User: What chemical problem does this site pose?

Expert: The target, a putative quinol monooxygenase from Chromatiaceae, presents a largely helical surface mixing greasy side chains with charged ones. A binder must cover the former without burying the latter unpaired. Every effect described here is a computed judgment of a modelled interface, unconfirmed by experiment.

User: Here is the target: MILFSLHVLVSPKVRGDFLRGIGALLEPTRVAPGCLDCRLYGDVEDADAYLLIARWNTQAELDSYLGSKAGARLVAAMELALAPPVIRFDEIAHSGGLEVIEAARRARGLVQDWPGDGSEEPA

And the starting minibinder, our first baseline: SAYDLYKQNKKEFRKAAKEYEESGKKEVEVEVYDSDKGEYITFPFSKDNEEGKMILFFVLIDEDDDN

Co-folded model of the target and the binder:
């Protein structure tokens, strides 16, 4: 699984226009083969900052998207950003949920077993 | 807003964007109608200003209107 992240800064002057424009790219991306999801987030600590997260099933499908018309429009949006965007493509080696937190805390004696869990008691 | 100005002047901005791309100029001046002011203005179309960047982006995502 490939995690694509795009961090952009947008001035208040053009914020509404940016949200309208980048928002129009979300659905075309979501329906592309291999896209698992695509979401745009605002930073509650920085009203100028936005984060686009998209998850891709395979590198091959991501590469195909990046070469498509929809991908070209996304690349054009990055080039028009008000400041150089921070772009990441991260291959996910392992994926875990809540059990990651529980395991770390149990190893430190910070987790009490729940009924029916069957976990070892901490020392 | 840049979108409102673009929407009112799509043909003018599409022409300006094409000239900008083909010429390599830093800026293309385009005459557009601004309904908020009720008059025509000279807009400095360029990647170097925020409104110009957004309008160029709107032109690109509207390319399917050429079909």
């Amino acid at each position: 699984m490939i995690l694509f992240s795009l961090h952009v800064l947008v001035s208040p002057k053009v914020r509404g226009d940016f949200l309208r424009g980048i928002g129009a790219l979300l659905e075309p991306t979501r329906v592309a083969p291999g896209c698992l999801d695509c979401r745009l987030y605002g930073d509650v600590e920085d009203a100028d900052a936005y984060l686009l997260i998209a998850r891709w099933n395979t590198q091959a499908e991501l590469d195909s998207y990046l070469g498509s018309k929809a991908g070209a429009r996304l690349v054009a949006a990055m080039e028009l950003a008000l400041a150089p965007p921070v772009i990441r493509f991260d291959e996910i080696a392992h994926s875990g949920g809540l059990e990651v937190i529980e395991a770390a805390r149990r190893a430190r004696g910070l987790v009490q077993d729940w009924p029916g869990d069957g976990s070892e008691e901490p020392a | 807003s840049a979108y409102d100005l673009y929407k009112q002047n799509k043909k003018e901005f599409r022409k300006a964007a094409k000239e900008y791309e083909e010429s390599g100029k830093k800026e293309v001046e385009v005459e557009v109608y601004d309904s908020d002011k009720g008059e025509y203005i000279t807009f400095p179309f360029s990647k170097d200003n925020e409104e110009g960047k957004m309008i160029l982006f709107f032109v690109l995502i509207d390319e399917d209107d050429d079909n």

The first variant changes the binder with Y3->E in helix 1 and I61->Y in helix 3. What happens?

Expert: The baseline has no reliable pose, so neither old residue has known partners. Predicted affinity falls. The variant is equally unplaced, leaving no contacts to explain why.

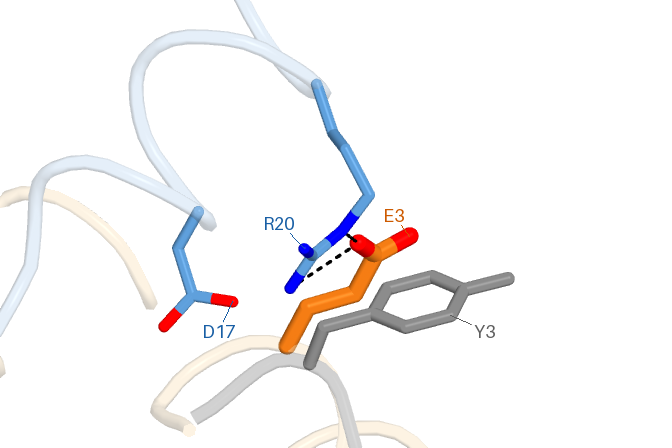
Y3->E near target D17 and R20, with old side chains gray, new ones orange and target residues blue. The close-ups each come from a single predicted structure, whose polar contacts are dashed; a bond that most other predictions lack is treated as absent in the text.

User: What about K53->D, F58->W and I61->T, all in helix 3?

Expert: Again starting without defined contacts, this underperforms in silico. Reversing a charge, enlarging a ring and adding a hydroxyl yields no dependable pose.

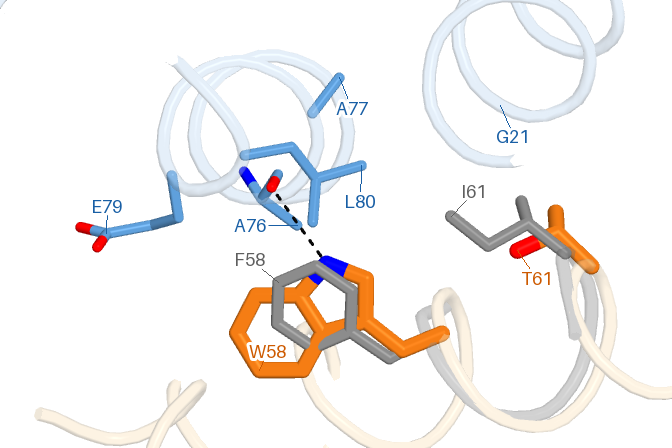
I61->T and F58->W near target G21, A76 and L80, with the old binder overlaid on the new pose.

User: And F57->Y with E63->A, on the same unplaced helix?

Expert: Predicted binding is weaker. Placement remains uncertain, so the cause does too.

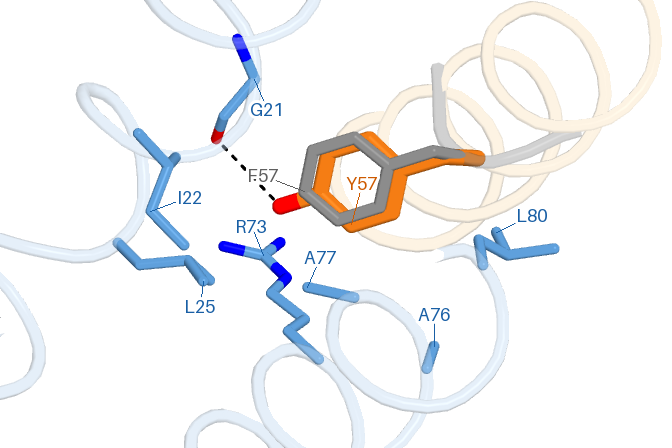
F57->Y near target G21, L25, A76 and A77.

User: How about M54->Y and I61->L, also without known partners?

Expert: Predicted affinity rises, and this becomes the baseline. A pose emerges: binder Y54 rests against target V14, D17 and F18, and binder L61 against target R73. The broad ring plausibly covers a greasy patch while leucine meets arginine's hydrocarbon stem, though their contributions cannot be separated.

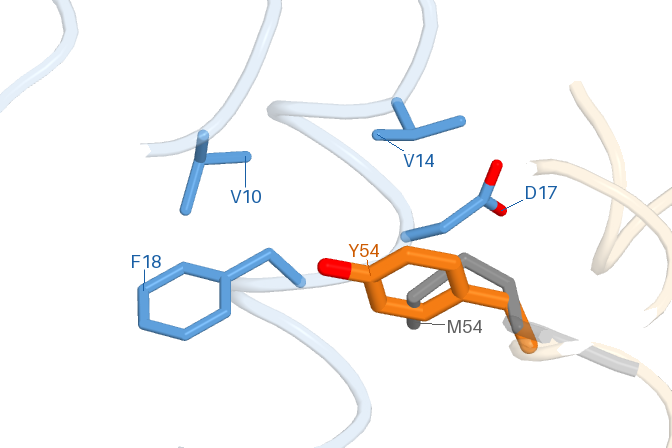
M54->Y near target V10, V14, D17 and F18.

User: Next, K37->L and K53->R?

Expert: Binder K37 is in a loop without lasting target contact; K53 grazes target L80. The variant outperforms in silico and is carried forward. L37 stays uninvolved, but R53 lies against L80, perhaps helped by its longer reach. Binder Y54 and F57 gain target A81, and L60 gains A76, while F57 leaves L80.

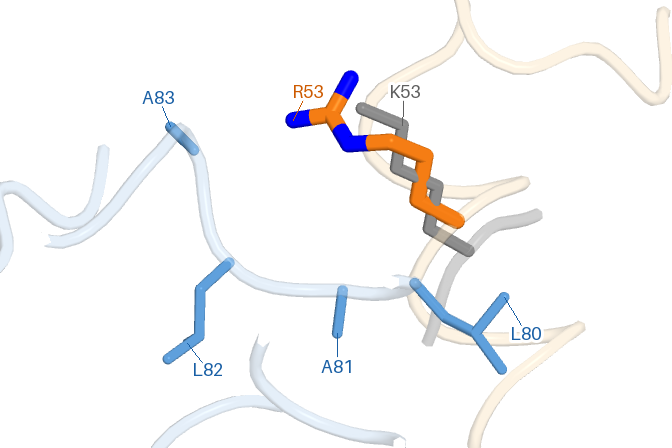
K53->R near target L80, A81 and L82.

User: What do Y3->Q and Y54->S do?

Expert: Binder Y3 leans on target R20 and makes a backbone hydrogen bond with D17; Y54 covers target V14, D17, F18 and A81. Predicted affinity falls sharply. No reliable pose survives, probably because these polar replacements cannot supply the rings' surface.

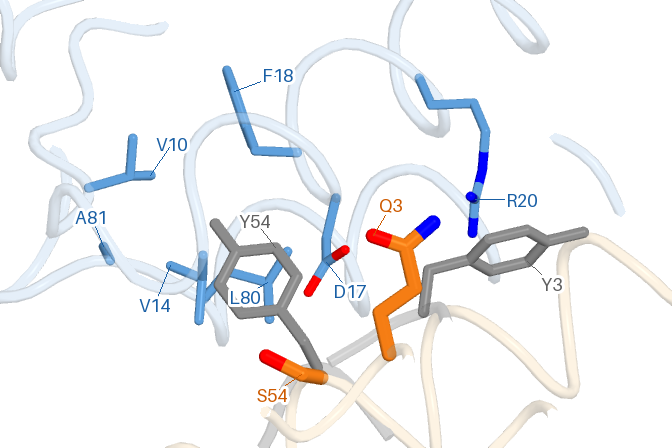
Y54->S and Y3->Q near target V14, D17, F18 and R20.

User: And S1->R with D64->E?

Expert: Binder S1 brushes target D17; D64 sits against target R73, forming a salt bridge. Predicted binding is much weaker. Yet E64 keeps both interactions and R1 only skims target K13 and D17, so the contacts don't explain it.

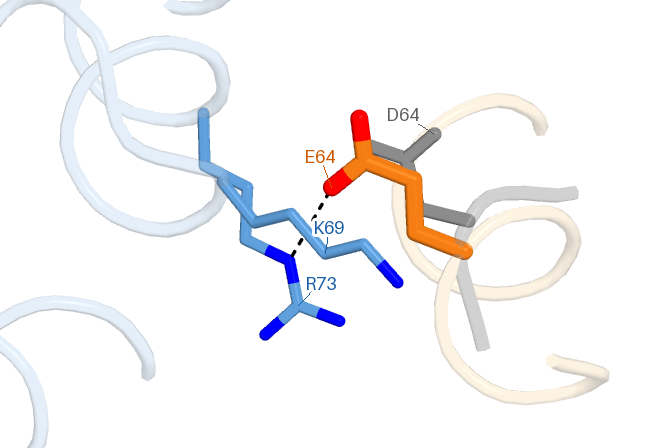
D64->E near target K69 and R73.

User: What of F45->I in strand 2 and G52->A in helix 3?

Expert: Neither old residue consistently meets the target. Predicted affinity rises, giving a new baseline. The replacements stay off the interface, but binder R53 gains a hydrogen bond to target A81's backbone. Alanine favors helices more than glycine does and may steady its neighbor, although I45 could also contribute.

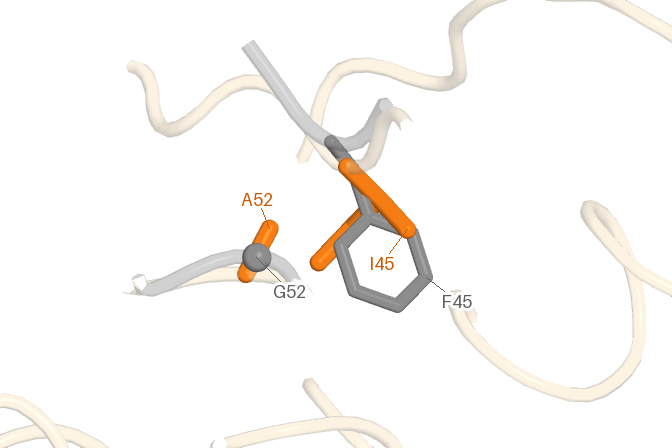
F45->I and G52->A, with no target residue close enough to draw.

User: Then D4->E in helix 1 and P44->T in strand 2?

Expert: Both old residues lack stable target contacts. The variant underperforms badly in silico. The replacements make none either, but binder R53 loses its bond to target A81. Removing proline's rigidity might shift the fold.

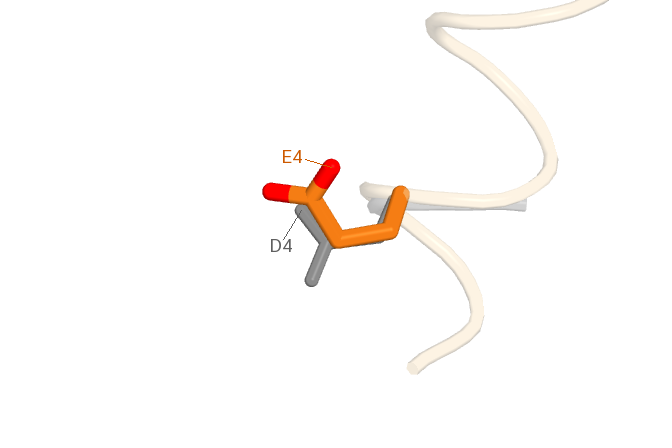
D4->E, with no target residue close enough to draw.

User: How do A2->K and F57->V fare?

Expert: Binder A2 makes a backbone hydrogen bond with target D17; F57 spans target G21, L25, A76, A77 and A81. Predicted affinity drops steeply. K2 keeps the bond, while V57 reaches only A77, L80 and A81. Other packing appears, but binder E51, R53 and D64 lose polar links. Valine may be too short here, and its branching suits helices poorly.

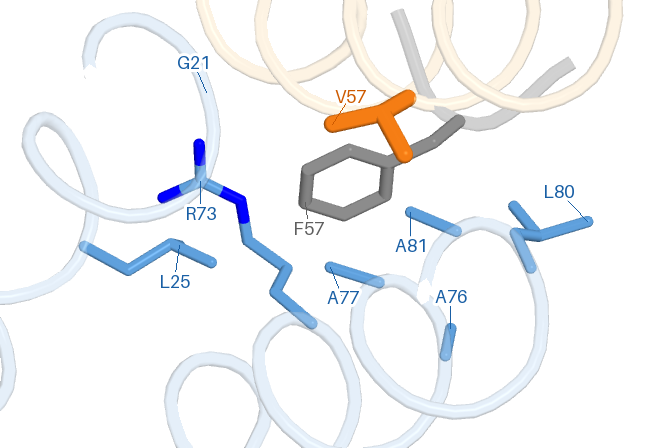
F57->V near target G21, L25, A77 and A81.

User: Suppose we take E50->S, Y54->I and D64->K?

Expert: Binder E50 hydrogen-bonds to target S11 and touches V14, Y54 covers its patch, and D64 engages target K69 and R73. Predicted binding is far weaker. The pose becomes uncertain; plausibly the ring is missed and the lysine is repelled by those positive residues.

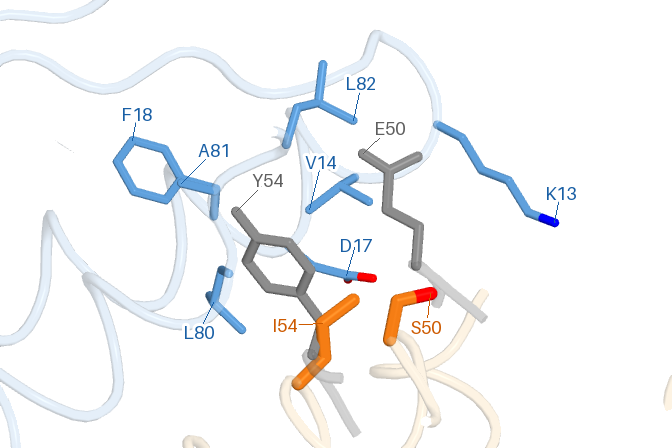
Y54->I and E50->S near target K13, V14 and F18.

User: And Y3->F, E51->L and F57->N?

Expert: Binder Y3 meets target D17 and R20, E51 forms a salt bridge with target K13, and F57 occupies a nonpolar patch. In silico, this underperforms by a wide margin. No trustworthy pose remains. Losing a charge pair and placing an amide against greasy surface could both hurt.

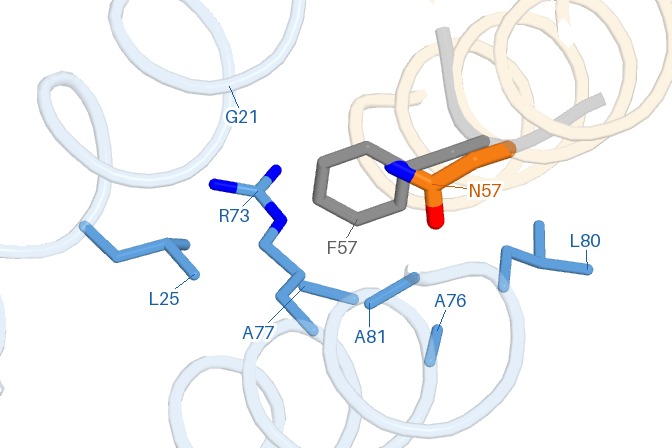
F57->N near target L25, A76, A77 and A81.

User: What about E51->N, Y54->F and D64->E?

Expert: The old residues contact the target around K13, F18 and K69/R73, respectively. Predicted affinity falls a long way. F54 retains most packing, trading target A81 for L80, but N51 and E64 lose their salt bridges, and binder R53 lets go of L80 and A81. The missing hydroxyl therefore cannot be singled out.

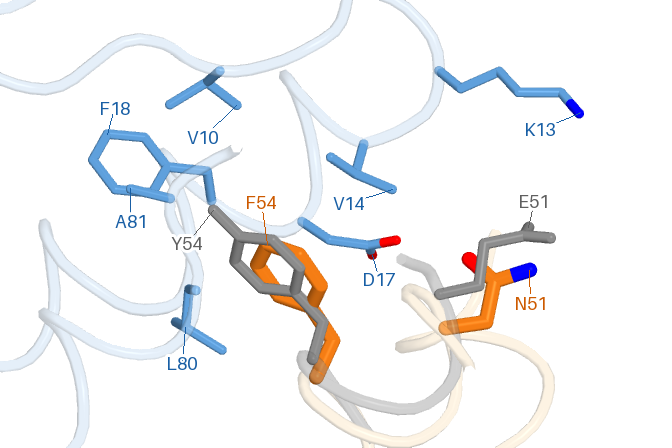
Y54->F and E51->N near target K13, V14 and F18.

User: Next, E50->Q, E51->R and R53->V?

Expert: The old binder residues make polar links to target S11, K13 and A81, respectively. Predicted binding is much weaker. Those links all vanish, though Q50 still touches target V14 and V53 meets E79 and L80. Arginine likely clashes in charge with K13, and valine's side chain cannot hydrogen-bond.

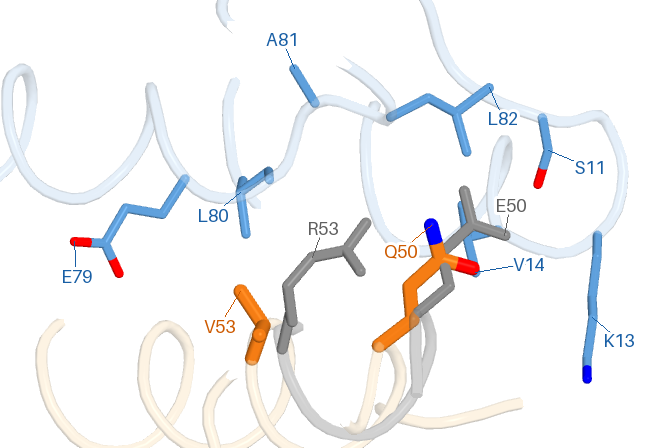
E50->Q and R53->V near target S11, V14, L80 and A81.

User: How about F58->H and L61->Y?

Expert: Binder F58 lies against target D17, and L61 against R73. The variant underperforms heavily in silico. H58 hydrogen-bonds to D17 and Y61 still meets R73, but binder F57 loses target L25 and A81, and L60 loses A76. The new bond apparently cannot offset disturbed packing nearby.

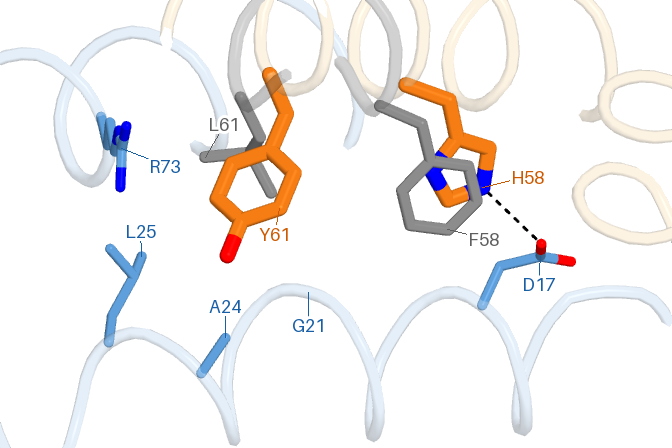
L61->Y and F58->H near target D17, L25 and R73.

User: And Y54->K with F58->L?

Expert: Both binder rings touch target D17, with Y54 also covering V14, F18 and A81. Predicted affinity plunges. The binder has no convincing placement, perhaps because a charged, flexible lysine substitutes poorly for a ring on greasy surface.

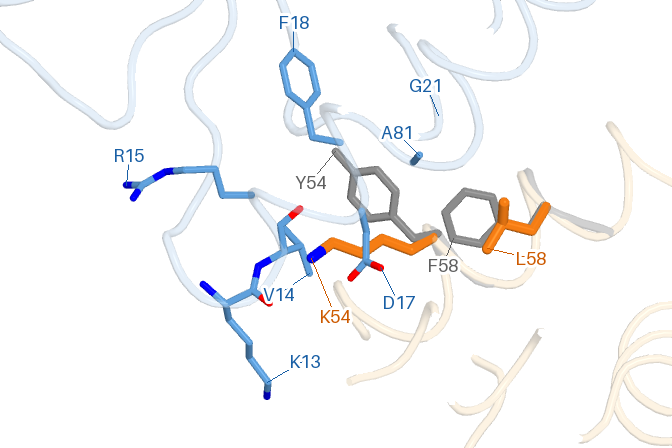
Y54->K and F58->L, overlaid on the baseline pose, near target V14, D17 and F18.

User: What happens with R53->K, Y54->M and D65->E?

Expert: Binder R53 and Y54 both contact target A81, and D65 pairs with target R73. Predicted binding is far weaker. K53 bonds to target E79's backbone instead, M54 trades A81 for L80, and E65 disengages. These interactions may depend on precise reach as well as chemistry.

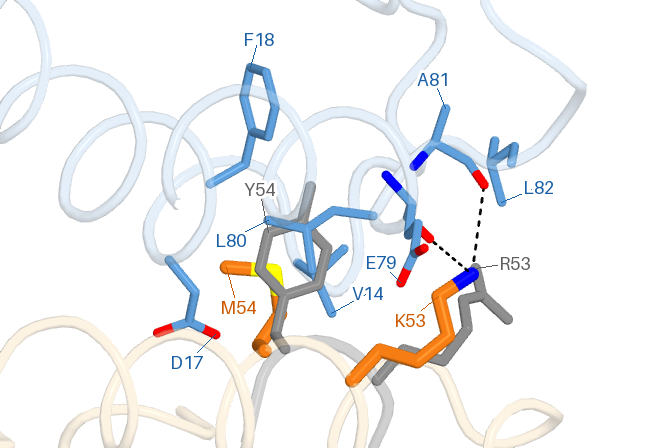
Y54->M and R53->K near target F18, E79, L80 and A81.

User: And F57->L, V59->I and L60->V?

Expert: Binder F57 spans the target from G21 and L25 to A76, A77 and A81; L60 touches A76, and V59 has no regular partner. Predicted affinity rises, and the changes stay. L57 keeps the alanines, V60 grazes target A76 and L80, I59 remains uninvolved, and binder F58 gains target R20. Leucine may fit more comfortably, but no change is isolated.

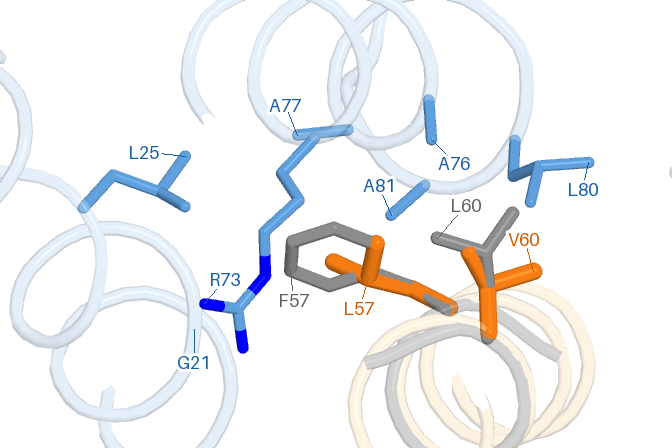
F57->L and L60->V near target A76, A77, L80 and A81.

User: Which design is best overall?

Expert: That last variant, with a confidently modelled interface and far stronger predicted binding than the start: SAYDLYKQNKKEFRKAAKEYEESGKKEVEVEVYDSDLGEYITFPISKDNEEARYILLFIVLDEDDDN

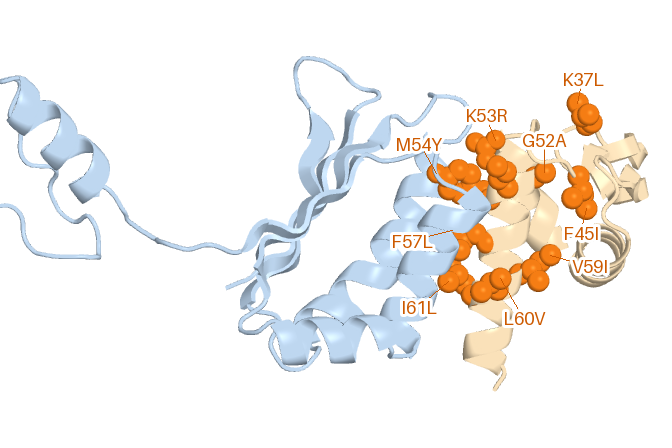
The final complex, target pale blue and binder pale orange, with side chains differing from the start as orange spheres.

User: So what does this target want?

Expert: The predictions favor a helix with a nonpolar center and polar ends. Centrally, binder Y54 covers target V14 and F18, L57 meets A76, A77 and A81, F58 lies against D17 and R20, and L61 against R73. Binder R53 adds packing with target L80 and a hydrogen bond to A81's backbone.

At the ends, they favor binder glutamates 50 and 51 facing target S11 and K13, and aspartates 64 and 65 facing K69 and R73. From helix 1, binder A2 and Y3 make backbone hydrogen bonds with target D17, and Y3 rests on R20.

They disfavor variants that replace Y54, put valine or a polar group at 57, lengthen those aspartates, or point positive charges at target K13, K69 or R73. Because changes always come in groups, each preference remains an inference.